# Fitting a minibinder to a DUF2508 domain-containing protein

The surface this binder covers is built from helices, with leucine, isoleucine and aromatic side chains lying among serines and charged groups. It belongs to a DUF2508 domain-containing protein from Bacillales, and the sequence shown may be a single domain of that protein.

Target sequence: MFSKRNKLKKEYDARFIRLLEETRSDWHTAQALESHLDDYNLDAIAKRKSLESIHFYLYKEAKRRQVVYKPN

Starting minibinder, 83 residues: SEFSIDTLRNLAKALAQFAEFIDPDSPGPKAFFIDILRINVKPVGIAKKLLEIVETQPLSNSEIKKLINDYADSLLAAAKALQ

The two are predicted to dock like this:
């Protein structure tokens, strides 16, 4: 049975997966940069911590909503 | 003590995209936003004011979503001012 609700969910899930991938990539890039800077670089620390928190929250939310996400 | 333009933009983008996926049943967006604001208090002065509001007031998920979007807009405005 095809419905507009099913089409909207597929589009929503695709956007969610792209966001998970983007935030994971941004988090890992920030983590790598932080590892090359001194321990007192507040900009790098805040960027890494914030992107990490955003990614893990979205990851948990995707699991709650049963969005199928399989990172390579 | 200020964030770079790149950091302000990355945070604003990620927060706005995140806020789009908050719904009434989403668990814990308030606690999440408190954590983000605490990370950012020193580099962004508006974060201190928002933290006080979010920590002290009973806010619905809809209200938290609006505040996250407002904060993202503030970060973009700060980045634009630094250009």
């Amino acid at each position: 049975m095809f419905s507009k609700r099913n089409k909207l969910k597929k589009e929503y899930d695709a956007r969610f997966i792209r966001l998970l991938e983007e935030t994971r990539s941004d988090w890992h890039t920030a983590q790598a940069l932080e590892s090359h800077l001194d321990d007192y670089n507040l900009d790098a620390i805040a960027k890494r911590k914030s992107l990490e928190s955003i990614h893990f929250y979205l990851y948990k939310e995707a699991k709650r909503r049963q969005v199928v996400y399989k990172p390579n | 003590s200020e964030f770079s333009i790149d950091t302000l933009r990355n945070l604003a983008k990620a927060l706005a995209q995140f806020a789009e996926f908050i719904d009434p049943d989403s668990p814990g967006p308030k606690a999440f936003f408190i954590d983000i604001l605490r990370i950012n208090v020193k580099p962004v002065g508006i974060a201190k004011k928002l933290l006080e509001i979010v920590e002290t007031q009973p806010l619905s998920n809809s209200e938290i979503k609006k505040l996250i979007n407002d904060y993202a807009d503030s970060l973009l405005a700060a980045a634009k001012a630094l250009q």

All structures and all changes in binding described here come from computation, not from measurement.

The binder meets the target through its first two helices, the loop between them and its N-terminal loop. Each variant adds one mutation to the template, meaning the best design so far, and is compared with it. Mutations are always in the binder, and target residues are identified as such.

## The two helices and their connecting loop

Q: What happens with asparagine in place of Phe21, at the end of the first helix?

A: Predicted binding is essentially unchanged. The phenylalanine ring lies against target Tyr12, Arg15, Phe16 and Leu19. Asparagine reaches only Phe16 of these, though the backbone hydrogen bond to target Arg65 survives. Binder Leu15 also loses touch with target Ile54. The contacts do not explain why these losses cost so little. The template keeps Phe21.

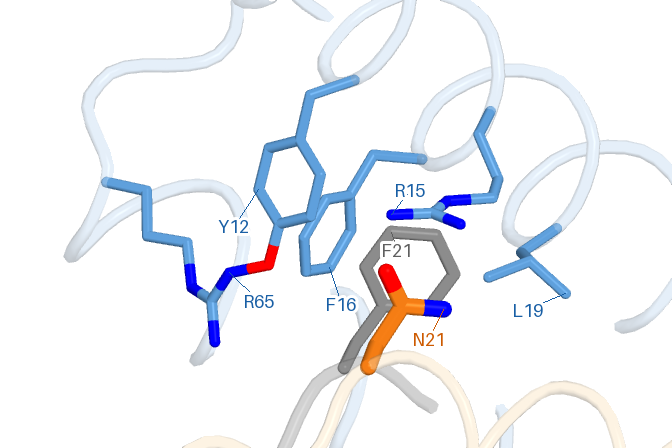
Asparagine (orange) in place of Phe21 (gray), with target Tyr12, Arg15, Phe16, Leu19 and Arg65 in blue. These views use one predicted model apiece and draw its polar contacts as dashes; some don't hold up in repeat predictions, and the text doesn't count them.

Q: How does lysine in place of Arg9, in the first helix, compare?

A: It comes out level in the prediction and is not kept. Neither side chain makes a lasting contact with the target, and both carry a positive charge.

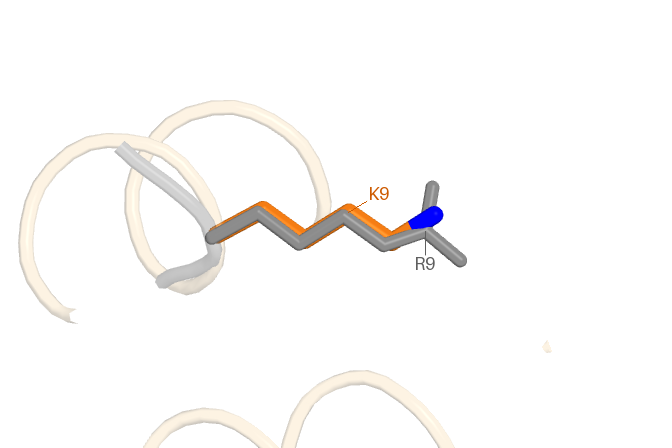
Lysine in place of Arg9, with no target residue near enough to draw.

Q: What does histidine in place of Ile36 do in the second helix?

A: Predicted affinity stays about the same. Isoleucine rests against target Ser50, which histidine only grazes, so this contact may contribute little. Ile36 stays.

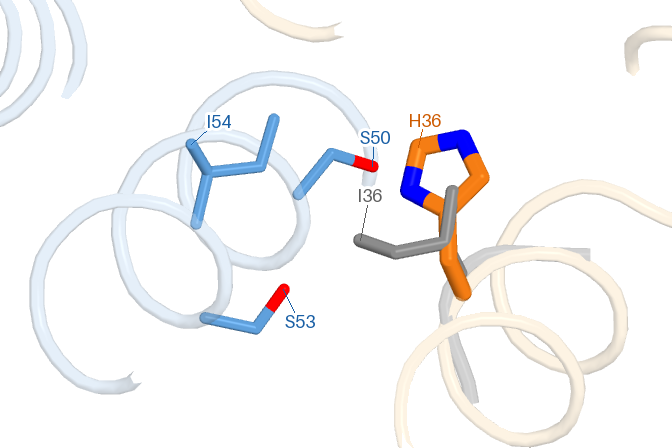
Histidine in place of Ile36, near target Ser50, Ser53 and Ile54.

Q: What about threonine in place of Ser26, in the connecting loop?

A: This mutation is predicted to weaken binding and is set aside. Serine forms hydrogen bonds with target Glu61 and Arg65. The variant cannot be placed reliably on the target, so its contacts are unknown. Threonine retains a hydroxyl, but its extra methyl group might crowd the loop.

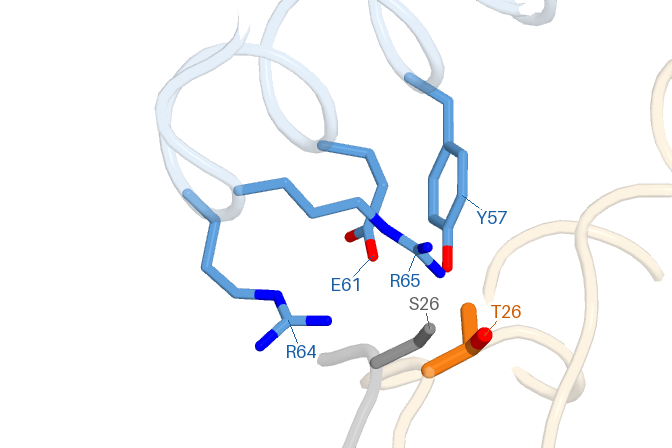
Threonine in place of Ser26, with target Tyr57, Glu61, Arg64 and Arg65.

Q: How does glutamine in place of Ile22 fare in the same loop?

A: It comes out behind in the prediction. Isoleucine only brushes target Arg65, and the variant's position on the target is uncertain, so the contacts offer no explanation. Ile22, which is retained, may help to hold the binder's own loop in shape.

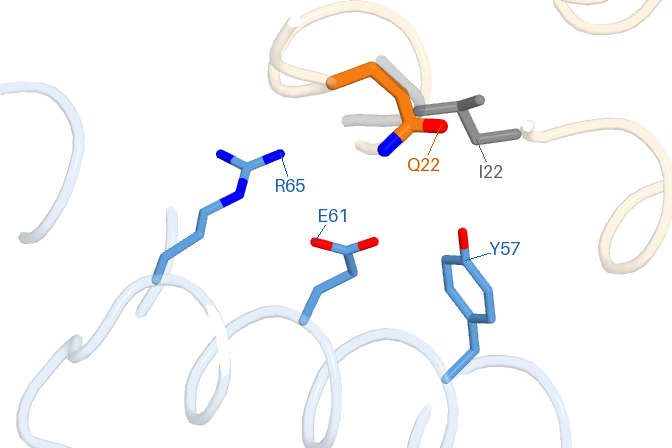
Glutamine in place of Ile22, with target Tyr57, Glu61 and Arg65.

## Around target Lys47, Ser50 and Leu51

Q: What is the effect of leucine in place of Asn10, in the first helix?

A: Predicted binding is greatly improved. Asparagine lies against target Lys47, while leucine keeps that contact and also reaches target Asp26 and Leu51. A nonpolar side chain probably suits Leu51 and the hydrocarbon stem of the lysine better than an amide does. Binder Ala14 loosens its contact with target Ile54, apparently a small price. This variant becomes the template.

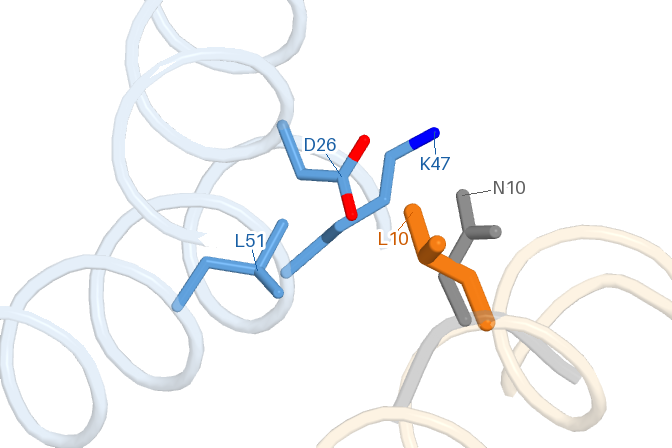
Leucine in place of Asn10, beside target Asp26, Lys47 and Leu51.

Q: What happens with histidine in place of Asn40, in the second helix?

A: Predicted affinity is higher. Both side chains form a hydrogen bond with target Ser50, so the contacts alone do not account for the gain. The ring may present that bond at a better angle. His40 joins Leu10 in the template.

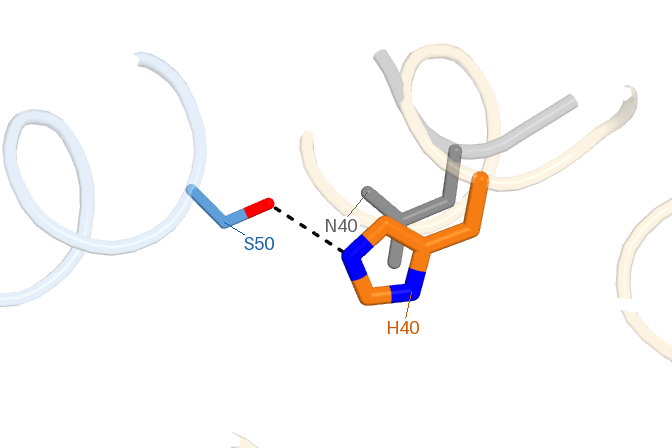
Histidine in place of Asn40, beside target Ser50.

## The loops and the first helix

Q: What does alanine in place of Pro27 do in the connecting loop?

A: Predicted binding hardly changes. Proline leans on target Arg64 and makes a backbone hydrogen bond to target Tyr57. Alanine gives up the packing, keeps the bond and adds another from its backbone to target Glu61. Meanwhile, target Arg64 trades a salt bridge with binder Asp23 for a hydrogen bond to the backbone of binder Asp25. Gains and losses seem to cancel, and Pro27 stays.

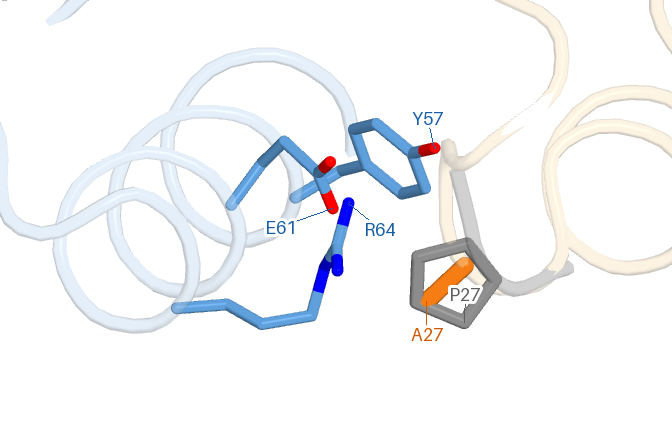
Alanine in place of Pro27, with target Tyr57, Glu61 and Arg64.

Q: How does asparagine in place of Phe21 fare on the current template?

A: Again, predicted affinity is about the same. Asparagine touches target Phe16 and Leu19 and preserves the backbone bond to target Arg65, but misses target Tyr12 and Arg15. Binder Phe18 comes off target Ile54, and binder Glu20 loses its salt bridge to target Arg15. The ring appears dispensable in both settings, but removing it gains nothing, so it remains.

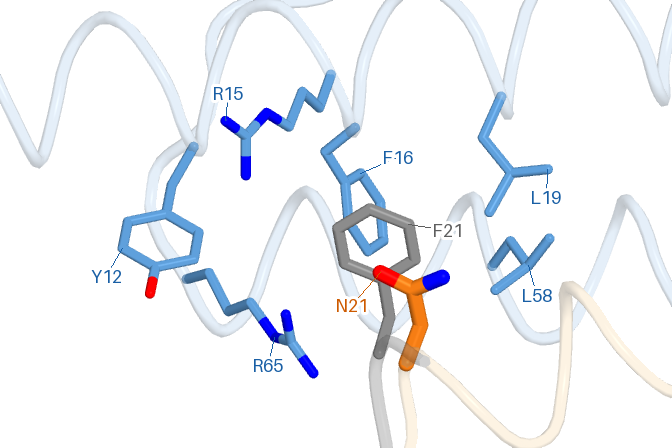
Asparagine in place of Phe21, with target Tyr12, Arg15, Phe16, Leu19, Leu58 and Arg65.

Q: What about alanine in place of Glu2, in the N-terminal loop?

A: The prediction shows no real difference. Either residue merely skims target Asp43, so any repulsion between the acids is probably weak. Glu2 is retained.

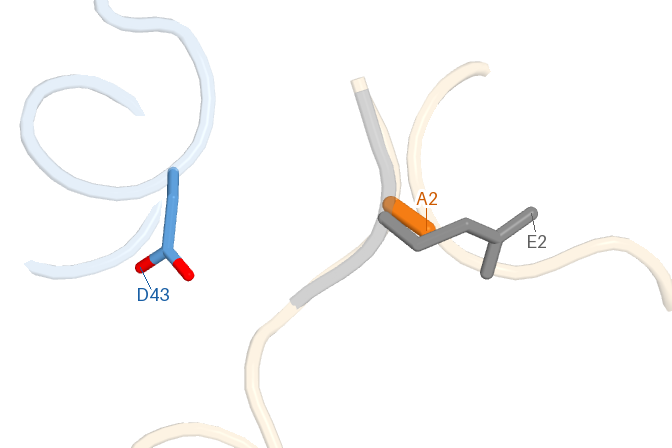
Alanine in place of Glu2, near target Asp43.

Q: What is the effect of tyrosine in place of Thr7, early in the first helix?

A: Predicted binding is sharply reduced. Both residues sit against target Lys47, and tyrosine adds a hydrogen bond to target Ser50. However, binder Leu11 loses its packing against target Ser50 and Leu51. The large ring may prop the helices apart, costing more than a new hydrogen bond repays. The template keeps Thr7.

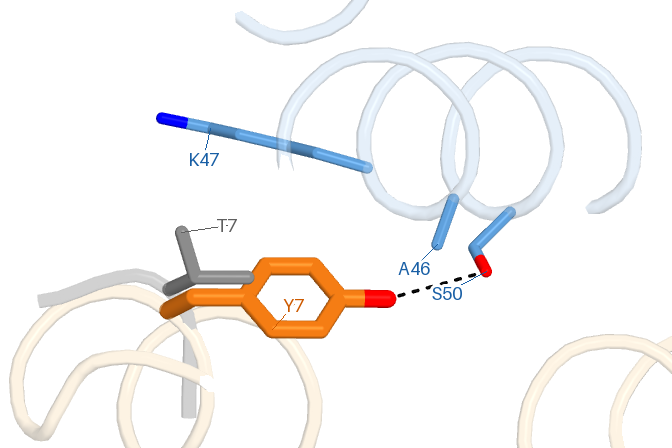
Tyrosine in place of Thr7, beside target Ala46, Lys47 and Ser50.

Q: How does tryptophan in place of Phe21 compare?

A: The two are about even in predicted affinity. Tryptophan covers the same target residues, Tyr12, Arg15, Phe16 and Leu19, and keeps the backbone bond to target Arg65. The larger ring finds no new partner and is not adopted.

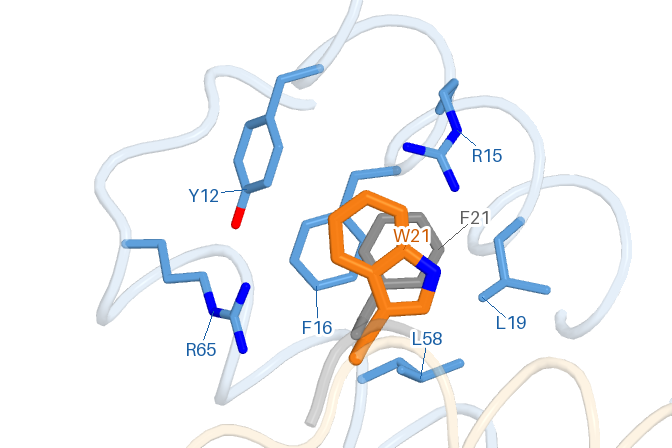
Tryptophan in place of Phe21, with target Tyr12, Arg15, Phe16, Leu19, Leu58 and Arg65.

Q: What does tyrosine in place of Gln17 do in the first helix?

A: It is predicted to weaken binding. Tyrosine meets target Leu19 as glutamine does, but neighboring binder Phe18 loses contact with target Ile54. The rigid ring may disturb the local fit while offering nothing in return. Gln17 stays.

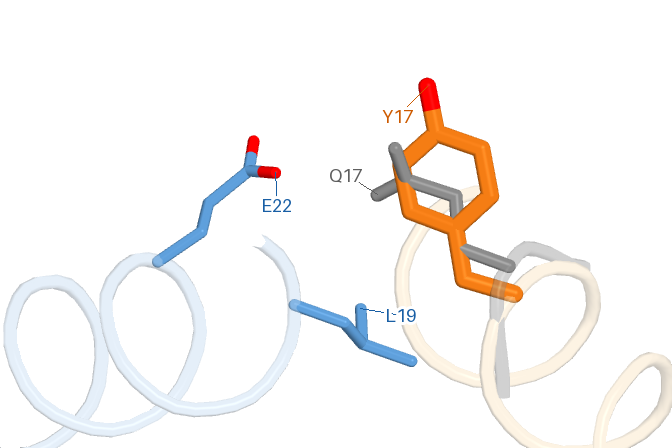
Tyrosine in place of Gln17, near target Leu19 and Glu22.

Q: What happens with aspartate in place of Phe21?

A: This variant falls far behind in the prediction and is dropped. Aspartate keeps the contacts with target Phe16, Leu19 and Arg65, loses target Tyr12, and replaces packing against target Arg15 with a salt bridge. Binder Glu20 loses its own bridge to that arginine, and binder Phe18 leaves target Ile54.

Asparagine, almost identical in size, causes those same neighboring losses without a predicted penalty. Charge is therefore the likely cause: a carboxylate is costly to strip of water beside nonpolar groups, and binder Glu20 and Asp23 already make this stretch acidic.

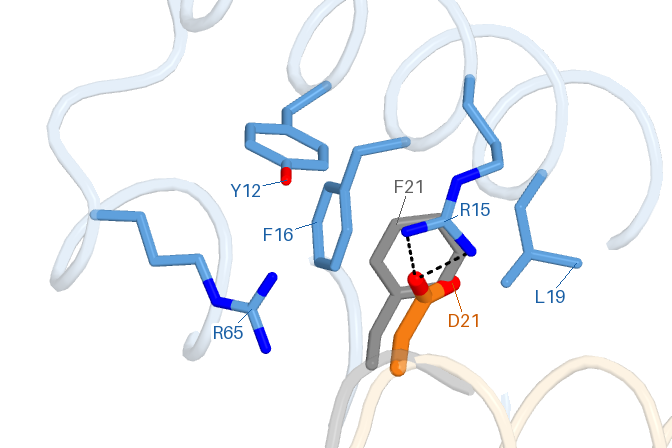
Aspartate in place of Phe21, with target Tyr12, Arg15, Phe16, Leu19 and Arg65.

## Across the middle of the interface

Q: How does tryptophan in place of His40 fare in the second helix?

A: Predicted affinity is much lower. The hydrogen bond to target Ser50 disappears, and the indole settles against target Ala46. Binder Leu11 also parts from target Ser50 and Leu51, as it does with tyrosine at binder position 7. Asparagine and histidine both make the bond, which suggests that this site suits a modestly sized polar group. His40 remains.

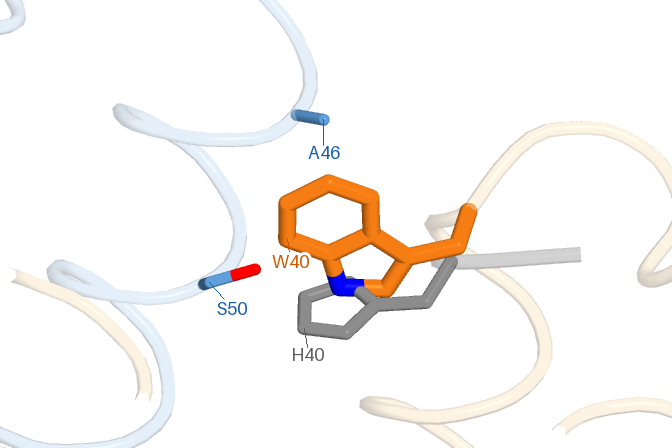
Tryptophan in place of His40, beside target Ala46 and Ser50.

Q: What about arginine in place of Ala14, in the first helix?

A: The mutation is predicted to strengthen binding. Alanine scarcely reaches target Leu51 and Ile54. Arginine lies along target Glu22 and forms salt bridges with it and with target Asp26, so its length and positive charge probably explain the gain.

Elsewhere, binder Glu2 gains a backbone hydrogen bond to target Asp43 and binder Phe3 meets target Lys47, while binder Ser26 loses its bond to target Arg65. Arg14 enters the template.

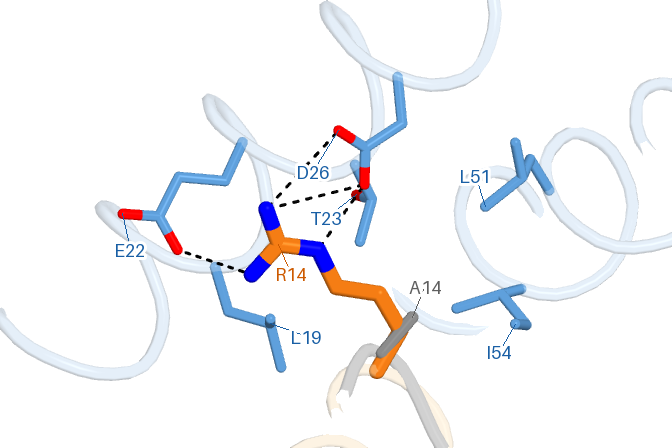
Arginine in place of Ala14, with target Leu19, Glu22, Thr23, Asp26, Leu51 and Ile54.

Q: What does tyrosine in place of Phe32 do in the second helix?

A: Predicted binding is reduced. Phenylalanine nestles against target Ser53, Ile54 and Tyr57, whereas tyrosine touches target Tyr57 and Lys60. Binder Arg14 gains contact with target Thr23 and Ile54, and binder Phe21 gains a backbone bond to target Tyr57. Against that, binder Leu11, Phe18 and Phe21 lose target Ser50, Leu58 and Arg15, respectively. Accommodating the hydroxyl may shift the ring and unsettle the wider interface. Phe32 stays.

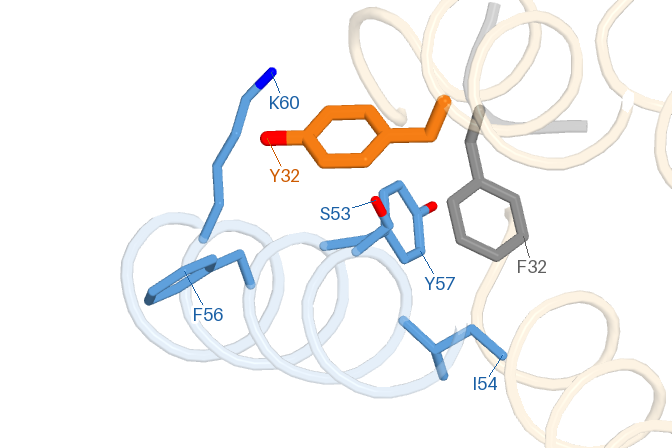
Tyrosine in place of Phe32, with target Ser53, Ile54, Phe56, Tyr57 and Lys60.

## The interface as a whole

The best design has leucine in place of Asn10, arginine in place of Ala14 and histidine in place of Asn40. Its predicted binding is far stronger than that of the starting design, and its interface is modelled with confidence.

Final sequence: SEFSIDTLRLLAKRLAQFAEFIDPDSPGPKAFFIDILRIHVKPVGIAKKLLEIVETQPLSNSEIKKLINDYADSLLAAAKALQ

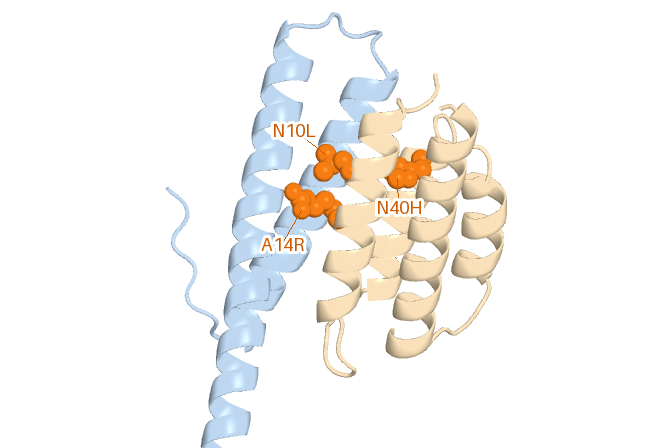
The final complex, with the target in pale blue, the binder in pale orange and the side chains that differ from the start as orange spheres.

The predictions favor nonpolar packing along the target's helices. Binder Leu10 and Leu11 meet target Leu51, while binder Leu15, Phe18 and Phe32 together cover target Ile54, Tyr57 and Leu58. Leucine is much preferred to asparagine at position 10, and phenylalanine is preferred to tyrosine at 32. Positions 11, 15 and 18 are not varied, so their importance is inferred from contacts alone.

Around this packing, the predictions favor polar side chains with matching partners: a long, positive arginine at binder position 14 for target Glu22 and Asp26, histidine at 40 for target Ser50, and a small serine at 26 for target Glu61. Binder Ile22 is worth keeping despite its slight contact. Position 21 accepts phenylalanine, tryptophan or asparagine, and the mutations tried at 2, 9, 27 and 36 make little predicted difference.

The changes to avoid in the binder, on these predictions, are bulky rings such as tyrosine at 7 or 17 and tryptophan at 40, a negative charge at 21, an added hydroxyl at 32, and glutamine at 22 or threonine at 26 in the loop. A new hydrogen bond or salt bridge seems to help only when the side chain making it also suits its surroundings in size and charge.